User: The target is an ATP-cone domain-containing protein from the DPANN group, possibly just one domain of it.

Target sequence: MVKVVKKGGKKEAFVPKKIRTSVQMAAKEAGMAPRQIGDLIEDVAEPVIKLYSKRRVVKTADLRRSLLGRLDRKAKKVSAAWRRHERKRKKK

Starting antibody Fv: VH: EVQLVESGPGLVQPSQSLSITCTVSGFSLTDKQIHWVRQSPGKGLEWLGVILSNGLTMYNAAFISRLSITKDNSKSQVFFKMNSLQPNDTAVYYCDRFYSYSKSEDYWGQGTLVTVSA VL: DVLMTQSPLSLPVSLGDQASISCRSSQTLLNSNGNNDLEWYLQKPGQSPKLLIYKVSNLAYGVPDRFSGSGSGTDFTLKISRVEAEDLGVYYCFQTGFAPPTFGGGTKLEIK

A model of the two together, with the target as the first chain:
């Protein structure tokens, strides 16, 4: 079972659906239409999931970096939306 | 060979629910998104919604309150359910796999006519 | 919703004629990547729609090169250089860049 290590050392289960949902939400916020969101999940979320499903332990920071790196190359509006959402959470 | 086949009830009474099954072959539902489109004399072609390869759904806002799309990957089936049908919902209903960047081909089912009695 | 308006509604032709079909969107389809997400479909009598052209001007798999697409922004055109019997049916434009994706009302290509 793959474990995700958060900042502070807490471990959680690796949940592929959470990654897919996060990409979908960012794409929706960026104004993408349904077909493009589906394509983005296939081209960004699924490769990251496959890469990290091979490991016993994954740091949240590494997972985030891999997702955003791919989004920055393929859909800059989506990675910008992702970063805006992160900033809003930190302010709360 | 890629194939999609719709199976539906034909005739539906007003205010009843519509259930259509789309059976796919030649590909896996874990790899492709499936869209739903209907065609009626009054409104032509209308996009209704999509179920993504991961199971997430998006719906046309005009239908979101009464539409539900689900699937069973192991049975290669997608399920379309729409509540509270009225006569103007009479249409041919299609499931389809639109083209993707990896292949410039699309695939549609043959369509199933649903008539809502007046 | 983005409204897609096609003209003409009916286009009678003789075989061998050039045909031209117009599609106009209520807002620009040009996205941030410089693409217009505009597709053309043909629905032959008794059949489901089938993709002809994607992203304005790219021919789908198996589509003959007598078909061409052009346009940008709000105005798009499908042309057939020499109409054949297999080209008869209803042509639809379809925008996929804005939710919900929307179709034009159709243009029927038919024999005079």
């Amino acid at each position: 079972m793959v474990k995700v290590v958060k900042k502070g050392g807490k471990k959680e289960a690796f949940v592929p659906k959470k990654i897919r949902t996060s990409v979908q939400m960012a794409a929706k916020e960026a104004g993408m239409a349904p077909r493009q969101i589906g394509d983005l999940i296939e081209d960004v979320a699924e490769p990251v999931i496959k890469l990290y499903s091979k490991r016993r332990v994954v740091k949240t920071a590494d997972l985030r970096r891999s997702l955003l790196g791919r989004l920055d190359r393929k859909a800059k509006k989506v990675s910008a939306a992702w970063r805006r959402h992160e900033r809003k959470r930190k302010k709360k | 060979e890629v194939q999609l086949v719709e199976s539906g009830p034909g005739l539906v009474q007003p205010s009843q629910s519509l259930s259509i099954t789309c059976t796919v072959s030649g590909f896996s539902l874990t790899d492709k998104q499936i869209h739903w489109v209907r065609q009626s004399p009054g409104k032509g072609l209308e996009w209704l919604g999509v179920i993504l390869s991961n199971g997430l759904t998006m719906y046309n806002a005009a239908f979101i309150s009464r539409l539900s799309i689900t699937k069973d990957n192991s049975k290669s089936q997608v399920f379309f359910k729409m509540n509270s049908l009225q006569p103007n919902d009479t249409a041919v209903y299609y499931c389809d796999r639109f083209y993707s960047y990896s292949k410039s081909e699309d695939y549609w089912g043959q369509g199933t006519l649903v008539t809502v009695s007046a | 919703d983005v409204l897609m308006t096609q003209s003409p509604l009916s286009l009678p032709v003789s075989l061998g004629d050039q045909a031209s079909i117009s599609c106009r969107s209520s807002q620009t389809l040009l996205n941030s990547n410089g693409n217009n997400d505009l597709e053309w479909y043909l629905q032959k009598p008794g059949q489901s729609p089938k993709l002809l052209i994607y992203k304005v001007s790219n021919l789908a798999y198996g589509v003959p090169d007598r078909f061409s697409g052009s346009g940008s922004g709000t105005d798009f055109t499908l042309k057939i250089s020499r109409v054949e019997a297999e080209d008869l049916g209803v042509y639809y434009c379809f925008q996929t860049g804005f939710a919900p994706p929307t179709f034009g009302g159709g243009t029927k290509l038919e024999i005079k």

Expert: All structures and binding effects here are computed, and only experiments could confirm them.

User: Numbering sequentially along each chain, if we introduced heavy-chain His35Gln, should we expect the binder to improve?

Expert: No, expect no meaningful change. His35 rests against target Arg35, which glutamine only grazes, and heavy-chain Gln33 loses its hydrogen bond to target Asp39. Neither contact seems decisive in this pose. The starting design remains the parent.

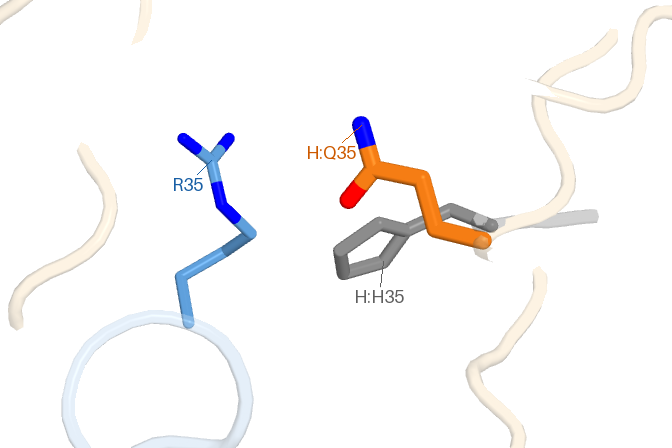
Heavy-chain His35Gln beside target Arg35, with the old side chain gray, the new one orange and target residues blue. Throughout, dashed lines are the polar contacts of just the one model drawn; the description keeps to bonds found in a majority of the models.

User: What happens to binding if we go with light-chain Thr96Ser?

Expert: Nothing really; predicted binding is roughly unchanged. In CDR-L3, Thr96 lies against target Arg35 and hydrogen-bonds through its backbone to target Gln36. Serine keeps the hydroxyl but lacks the methyl, and only brushes these residues. That looser fit seems tolerated, but Thr96 stays.

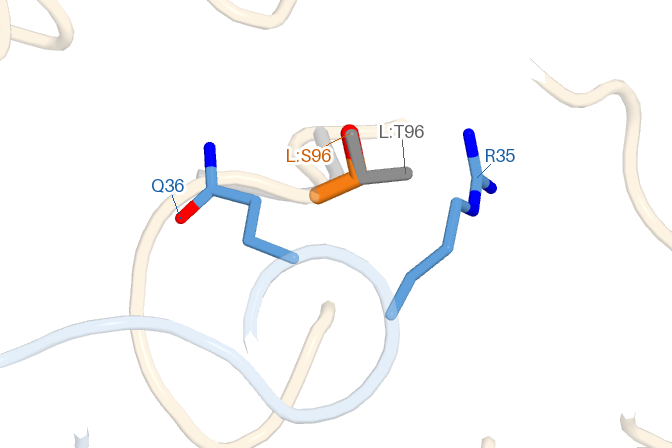
Light-chain Thr96Ser beside target Arg35 and Gln36.

User: Would light-chain Asp37Tyr make the binder better?

Expert: Probably, yes; it looks far better. This CDR-L1 aspartate hardly reaches target Gln36, whereas tyrosine's broad ring lies against it. The pose also shifts: heavy-chain Gln33 and Val50 engage target Pro34, and heavy-chain Ser53 hydrogen-bonds to target Gln24, while some contacts with target Arg20, Gly38 and Asp39 disappear. The gain may reflect both the ring and this reseating. The candidate becomes the parent.

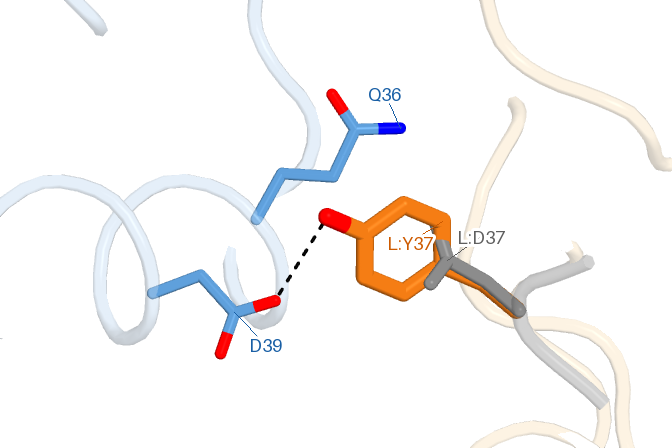
Light-chain Asp37Tyr near target Gln36 and Asp39, with the old binder overlaid on the new pose.

User: If we introduced light-chain Tyr37Phe, should we expect an improvement?

Expert: No, expect a large decline. Phenylalanine still meets target Gln36, but the pose moves and those new heavy-chain contacts vanish, though others form. A ring alone appears insufficient. The hydroxyl seems to matter, although the parent's contacts don't show why. Tyr37 stays.

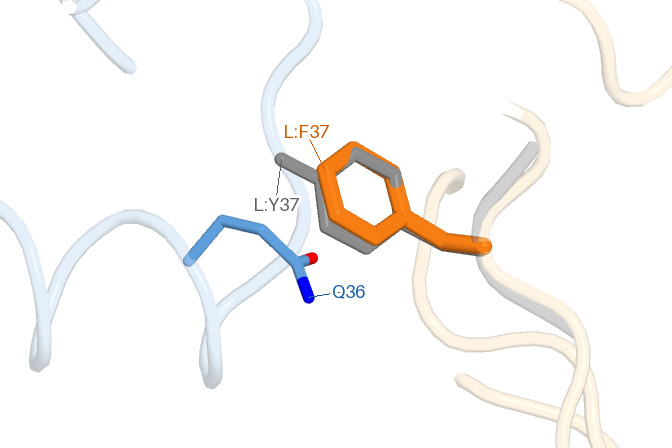
Light-chain Tyr37Phe beside target Gln36, with the old binder overlaid on the new pose.

User: What happens with heavy-chain Leu52Gln?

Expert: Predicted binding gets much weaker. Leu52, in CDR-H2, sits just within reach of target Gln24 and Ile37. The candidate has no reliable pose, so it is only a guess that a polar amide suits this partly hydrophobic spot poorly. The parent stands.

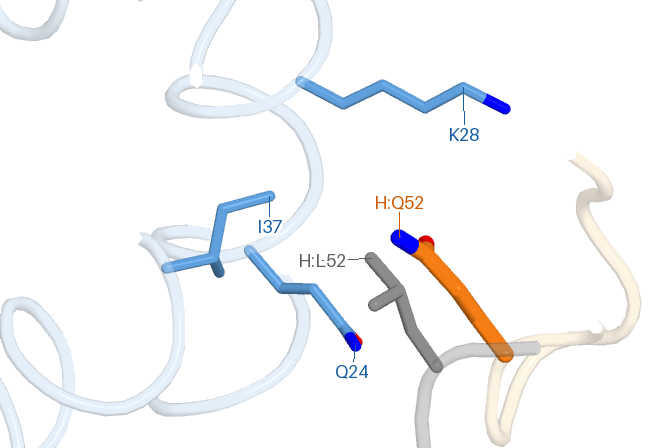
Heavy-chain Leu52Gln near target Gln24, Lys28 and Ile37.

User: Would heavy-chain Leu52Phe together with light-chain Tyr37Val make the binder better?

Expert: Probably not; it looks worse. Phenylalanine reaches much more than leucine, covering target Gln24, Pro34, Ile37, Gly38 and Ile41, but valine scarcely meets target Gln36. The pose shifts, regaining some of the starting design's contacts and losing those that came with tyrosine. Neither mutation can be blamed separately, and neither is kept.

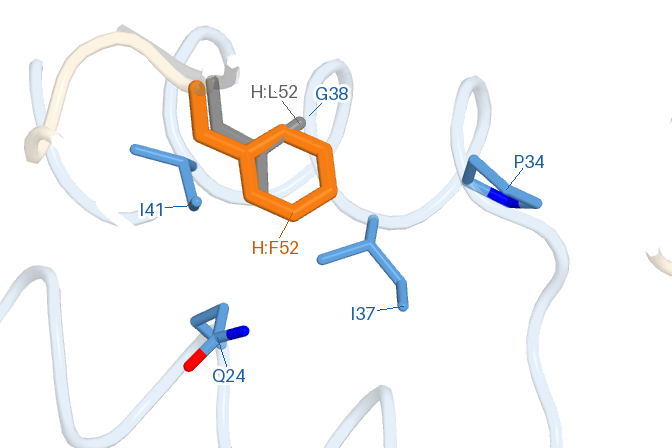
Heavy-chain Leu52Phe near target Gln24, Pro34, Ile37, Gly38 and Ile41, with the old binder overlaid on the new pose.

User: If we introduced light-chain Tyr37Asn, should we expect an improvement?

Expert: No, expect a large decline. Tyrosine's ring against target Gln36 gives way to a short amide, and the resulting pose is too uncertain to interpret. Since phenylalanine also fares badly, the position plausibly needs both bulk and a polar tip. Tyr37 remains.

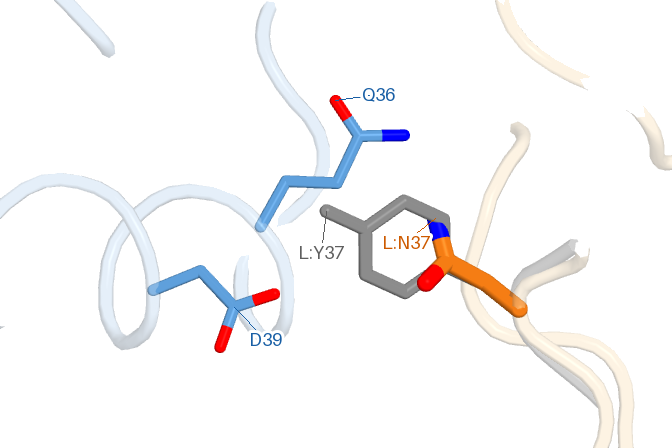
Light-chain Tyr37Asn near target Gln36 and Asp39, with the candidate overlaid on the parent's pose.

User: What happens to binding with heavy-chain Ser53Asp?

Expert: It is predicted to improve. Both residues hydrogen-bond to target Gln24, but a carboxylate may be the better acceptor for that amide. Nearby, heavy-chain Asn54 goes from touching Gln24 to hydrogen-bonding with it, heavy-chain Leu56 settles against it, and heavy-chain Met58 reaches target Ile37. This apparently outweighs lost contacts, such as heavy-chain Gln33's bond to target Pro34. This is the new parent.

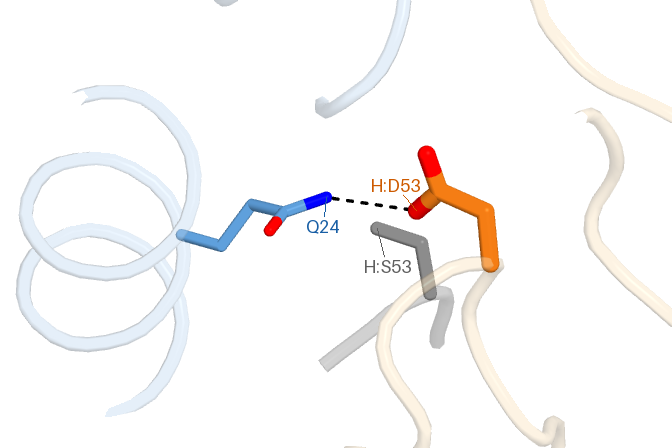
Heavy-chain Ser53Asp beside target Gln24.

User: Would heavy-chain Tyr101Gln plus light-chain Thr96Val make the binder better?

Expert: Probably not; it looks worse. In CDR-H3, Tyr101 lies against target Arg35 and Asp39, with a backbone hydrogen bond to the latter. Glutamine leaves Arg35 and bonds to target Glu42 and Asp43 instead. Valine keeps threonine's contact with Arg35 but loses the backbone bond to target Gln36. A looser hold around Arg35 may be the cost, but this candidate cannot separate the mutations. Both are dropped.

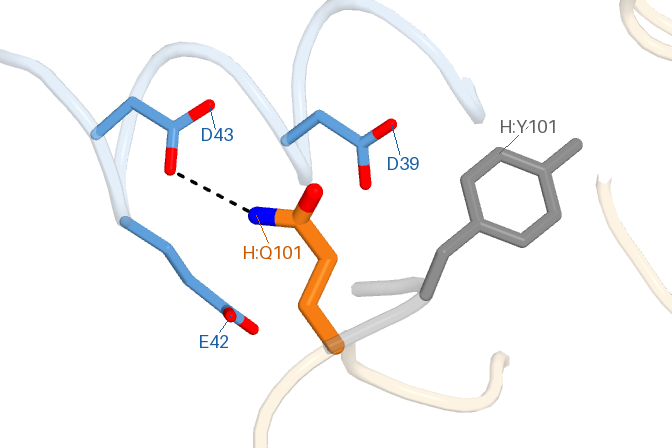
Heavy-chain Tyr101Gln near target Asp39, Glu42 and Asp43, with the old binder overlaid on the new pose.

User: If we introduced heavy-chain Leu52Tyr, should we expect an improvement?

Expert: No, expect a large decline. Leucine skims target Ile37, while tyrosine presses against target Gln24. Heavy-chain Asp53 loses its bond to Gln24, and heavy-chain Met58 leaves Ile37. The ring may displace its neighbours; alongside the glutamine result, this suggests a modest, nonpolar side chain fits best. Leu52 stays.

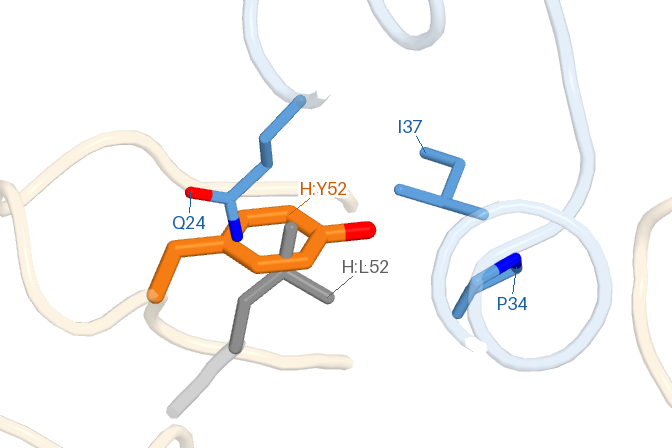
Heavy-chain Leu52Tyr near target Gln24, Pro34 and Ile37.

User: What happens with heavy-chain Phe98Pro?

Expert: Predicted binding gets weaker. Both side chains touch target Arg35 from CDR-H3, but with proline, heavy-chain Asp96 loses its salt bridge to that arginine and heavy-chain His35 loses contact with it. Contacts gained elsewhere apparently don't compensate. The aromatic ring may help position Arg35, and it is retained.

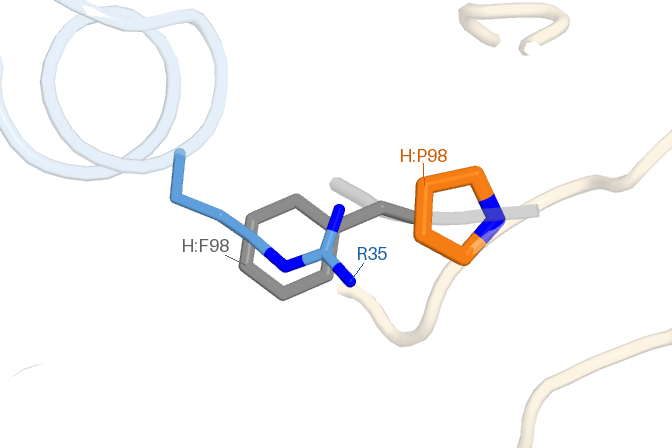
Heavy-chain Phe98Pro beside target Arg35.

User: Would light-chain Thr96Val alone make the binder better?

Expert: Probably not; it looks worse. Valine still touches target Arg35, but the backbone bond to target Gln36 goes, as does heavy-chain Tyr101's to target Asp39. Serine also gives up the Gln36 bond, without a predicted penalty in an earlier parent, so the missing hydroxyl may be the real difference. This mutation could account for the decline when paired with heavy-chain Tyr101Gln. Thr96 stays.

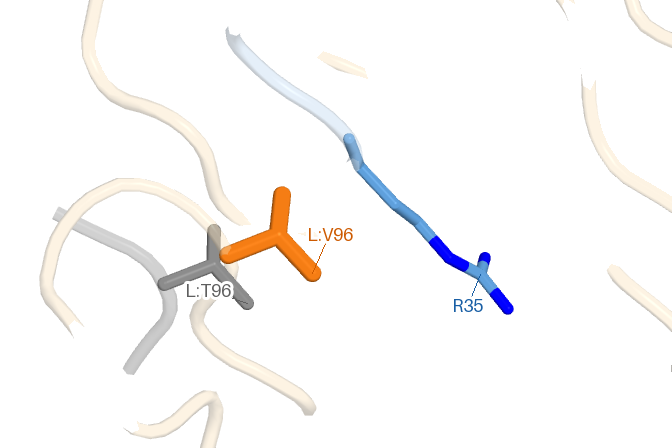
Light-chain Thr96Val beside target Arg35.

User: If we introduced heavy-chain Asn54Pro, should we expect an improvement?

Expert: No, expect a decline. Asn54 hydrogen-bonds to target Thr21 and Gln24. Proline's side chain cannot, and rests against target Met25 instead. Heavy-chain Asp53 also loses its bond to Gln24. A new salt bridge between heavy-chain Asp31 and target Arg20 seemingly fails to replace this polar network, so the parent stands.

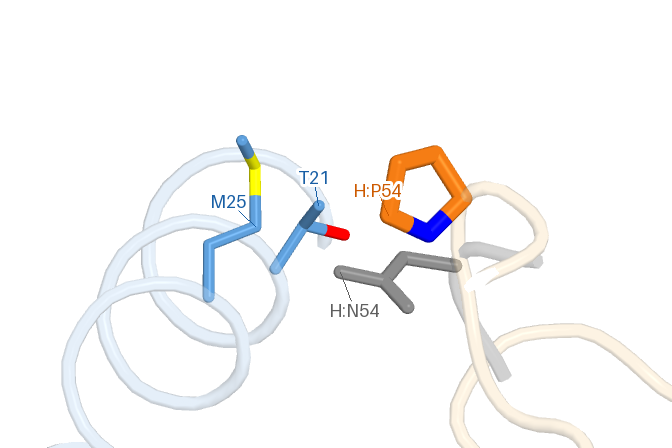
Heavy-chain Asn54Pro near target Thr21 and Met25, with the old binder overlaid on the new pose.

User: What happens with heavy-chain Phe98Val?

Expert: Binding is expected to weaken. Valine still touches target Arg35, yet heavy-chain Asp96 and His35 lose that arginine, just as with proline. This points to the missing ring more than to proline's rigid backbone. Phe98 remains.

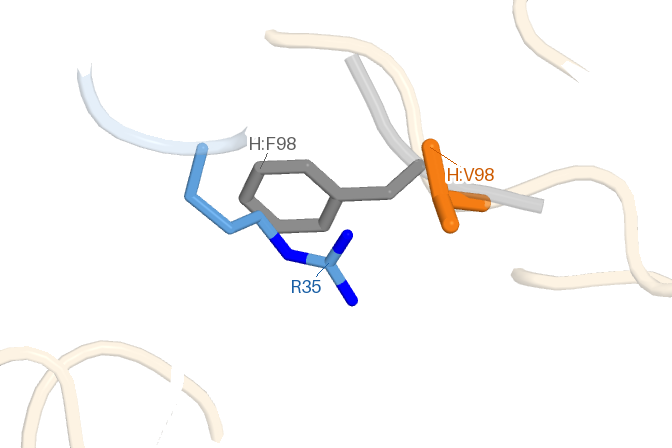
Heavy-chain Phe98Val beside target Arg35.

User: Would heavy-chain Leu56Ile with light-chain Gly97Ser make the binder better?

Expert: Probably, yes. Isoleucine lies against target Gln24 and Met25 as leucine does, and serine preserves glycine's backbone bond to target Gln36. Heavy-chain Leu52 now also nestles against Gln24. A snugger CDR-H2 or a less flexible CDR-L3 could help, but the contacts explain little, and neither mutation can be credited alone. Both are kept.

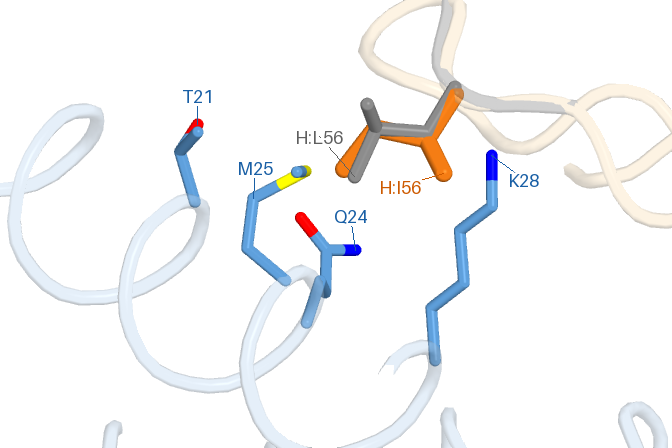
Heavy-chain Leu56Ile near target Thr21, Gln24, Met25 and Lys28.

User: Which design is best overall?

Expert: That last candidate, carrying heavy-chain Ser53Asp and Leu56Ile with light-chain Asp37Tyr and Gly97Ser. It is predicted to be far better than the start, with a confidently modelled interface.

Final sequence: VH: EVQLVESGPGLVQPSQSLSITCTVSGFSLTDKQIHWVRQSPGKGLEWLGVILDNGITMYNAAFISRLSITKDNSKSQVFFKMNSLQPNDTAVYYCDRFYSYSKSEDYWGQGTLVTVSA VL: DVLMTQSPLSLPVSLGDQASISCRSSQTLLNSNGNNYLEWYLQKPGQSPKLLIYKVSNLAYGVPDRFSGSGSGTDFTLKISRVEAEDLGVYYCFQTSFAPPTFGGGTKLEIK

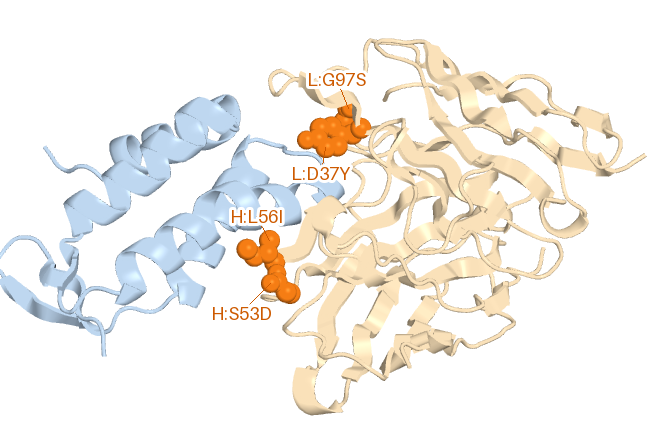
The final complex, with the target pale blue, the binder pale orange and side chains that differ from the start as orange spheres.

User: What does this target want from a binder?

Expert: The predictions favor enclosing target Arg35 with acids and aromatics: heavy-chain Asp96 and Asp106 and light-chain Glu39 form salt bridges, while heavy-chain Phe98 and Tyr101 and light-chain Phe94 surround it. Beside target Gln36, they favor tyrosine at light-chain 37 and a small hydroxyl-bearing residue at light-chain 96.

Around target Thr21 and Gln24, they favor short hydrogen-bonding side chains, heavy-chain Asp53 and Asn54. Nonpolar heavy-chain Val50, Leu52, Ile56 and Met58 cover target Met25, Pro34 and Ile37, while light-chain Lys55 and heavy-chain Ser100 and Ser102 meet the acidic target Asp39 and Glu42.

They disfavor replacing light-chain Tyr37, even with phenylalanine, shrinking heavy-chain Phe98, or putting glutamine or tyrosine at heavy-chain 52, proline at heavy-chain 54 or valine at light-chain 96. New contacts seem to count for little when they disturb the networks around target Arg35 and Gln24.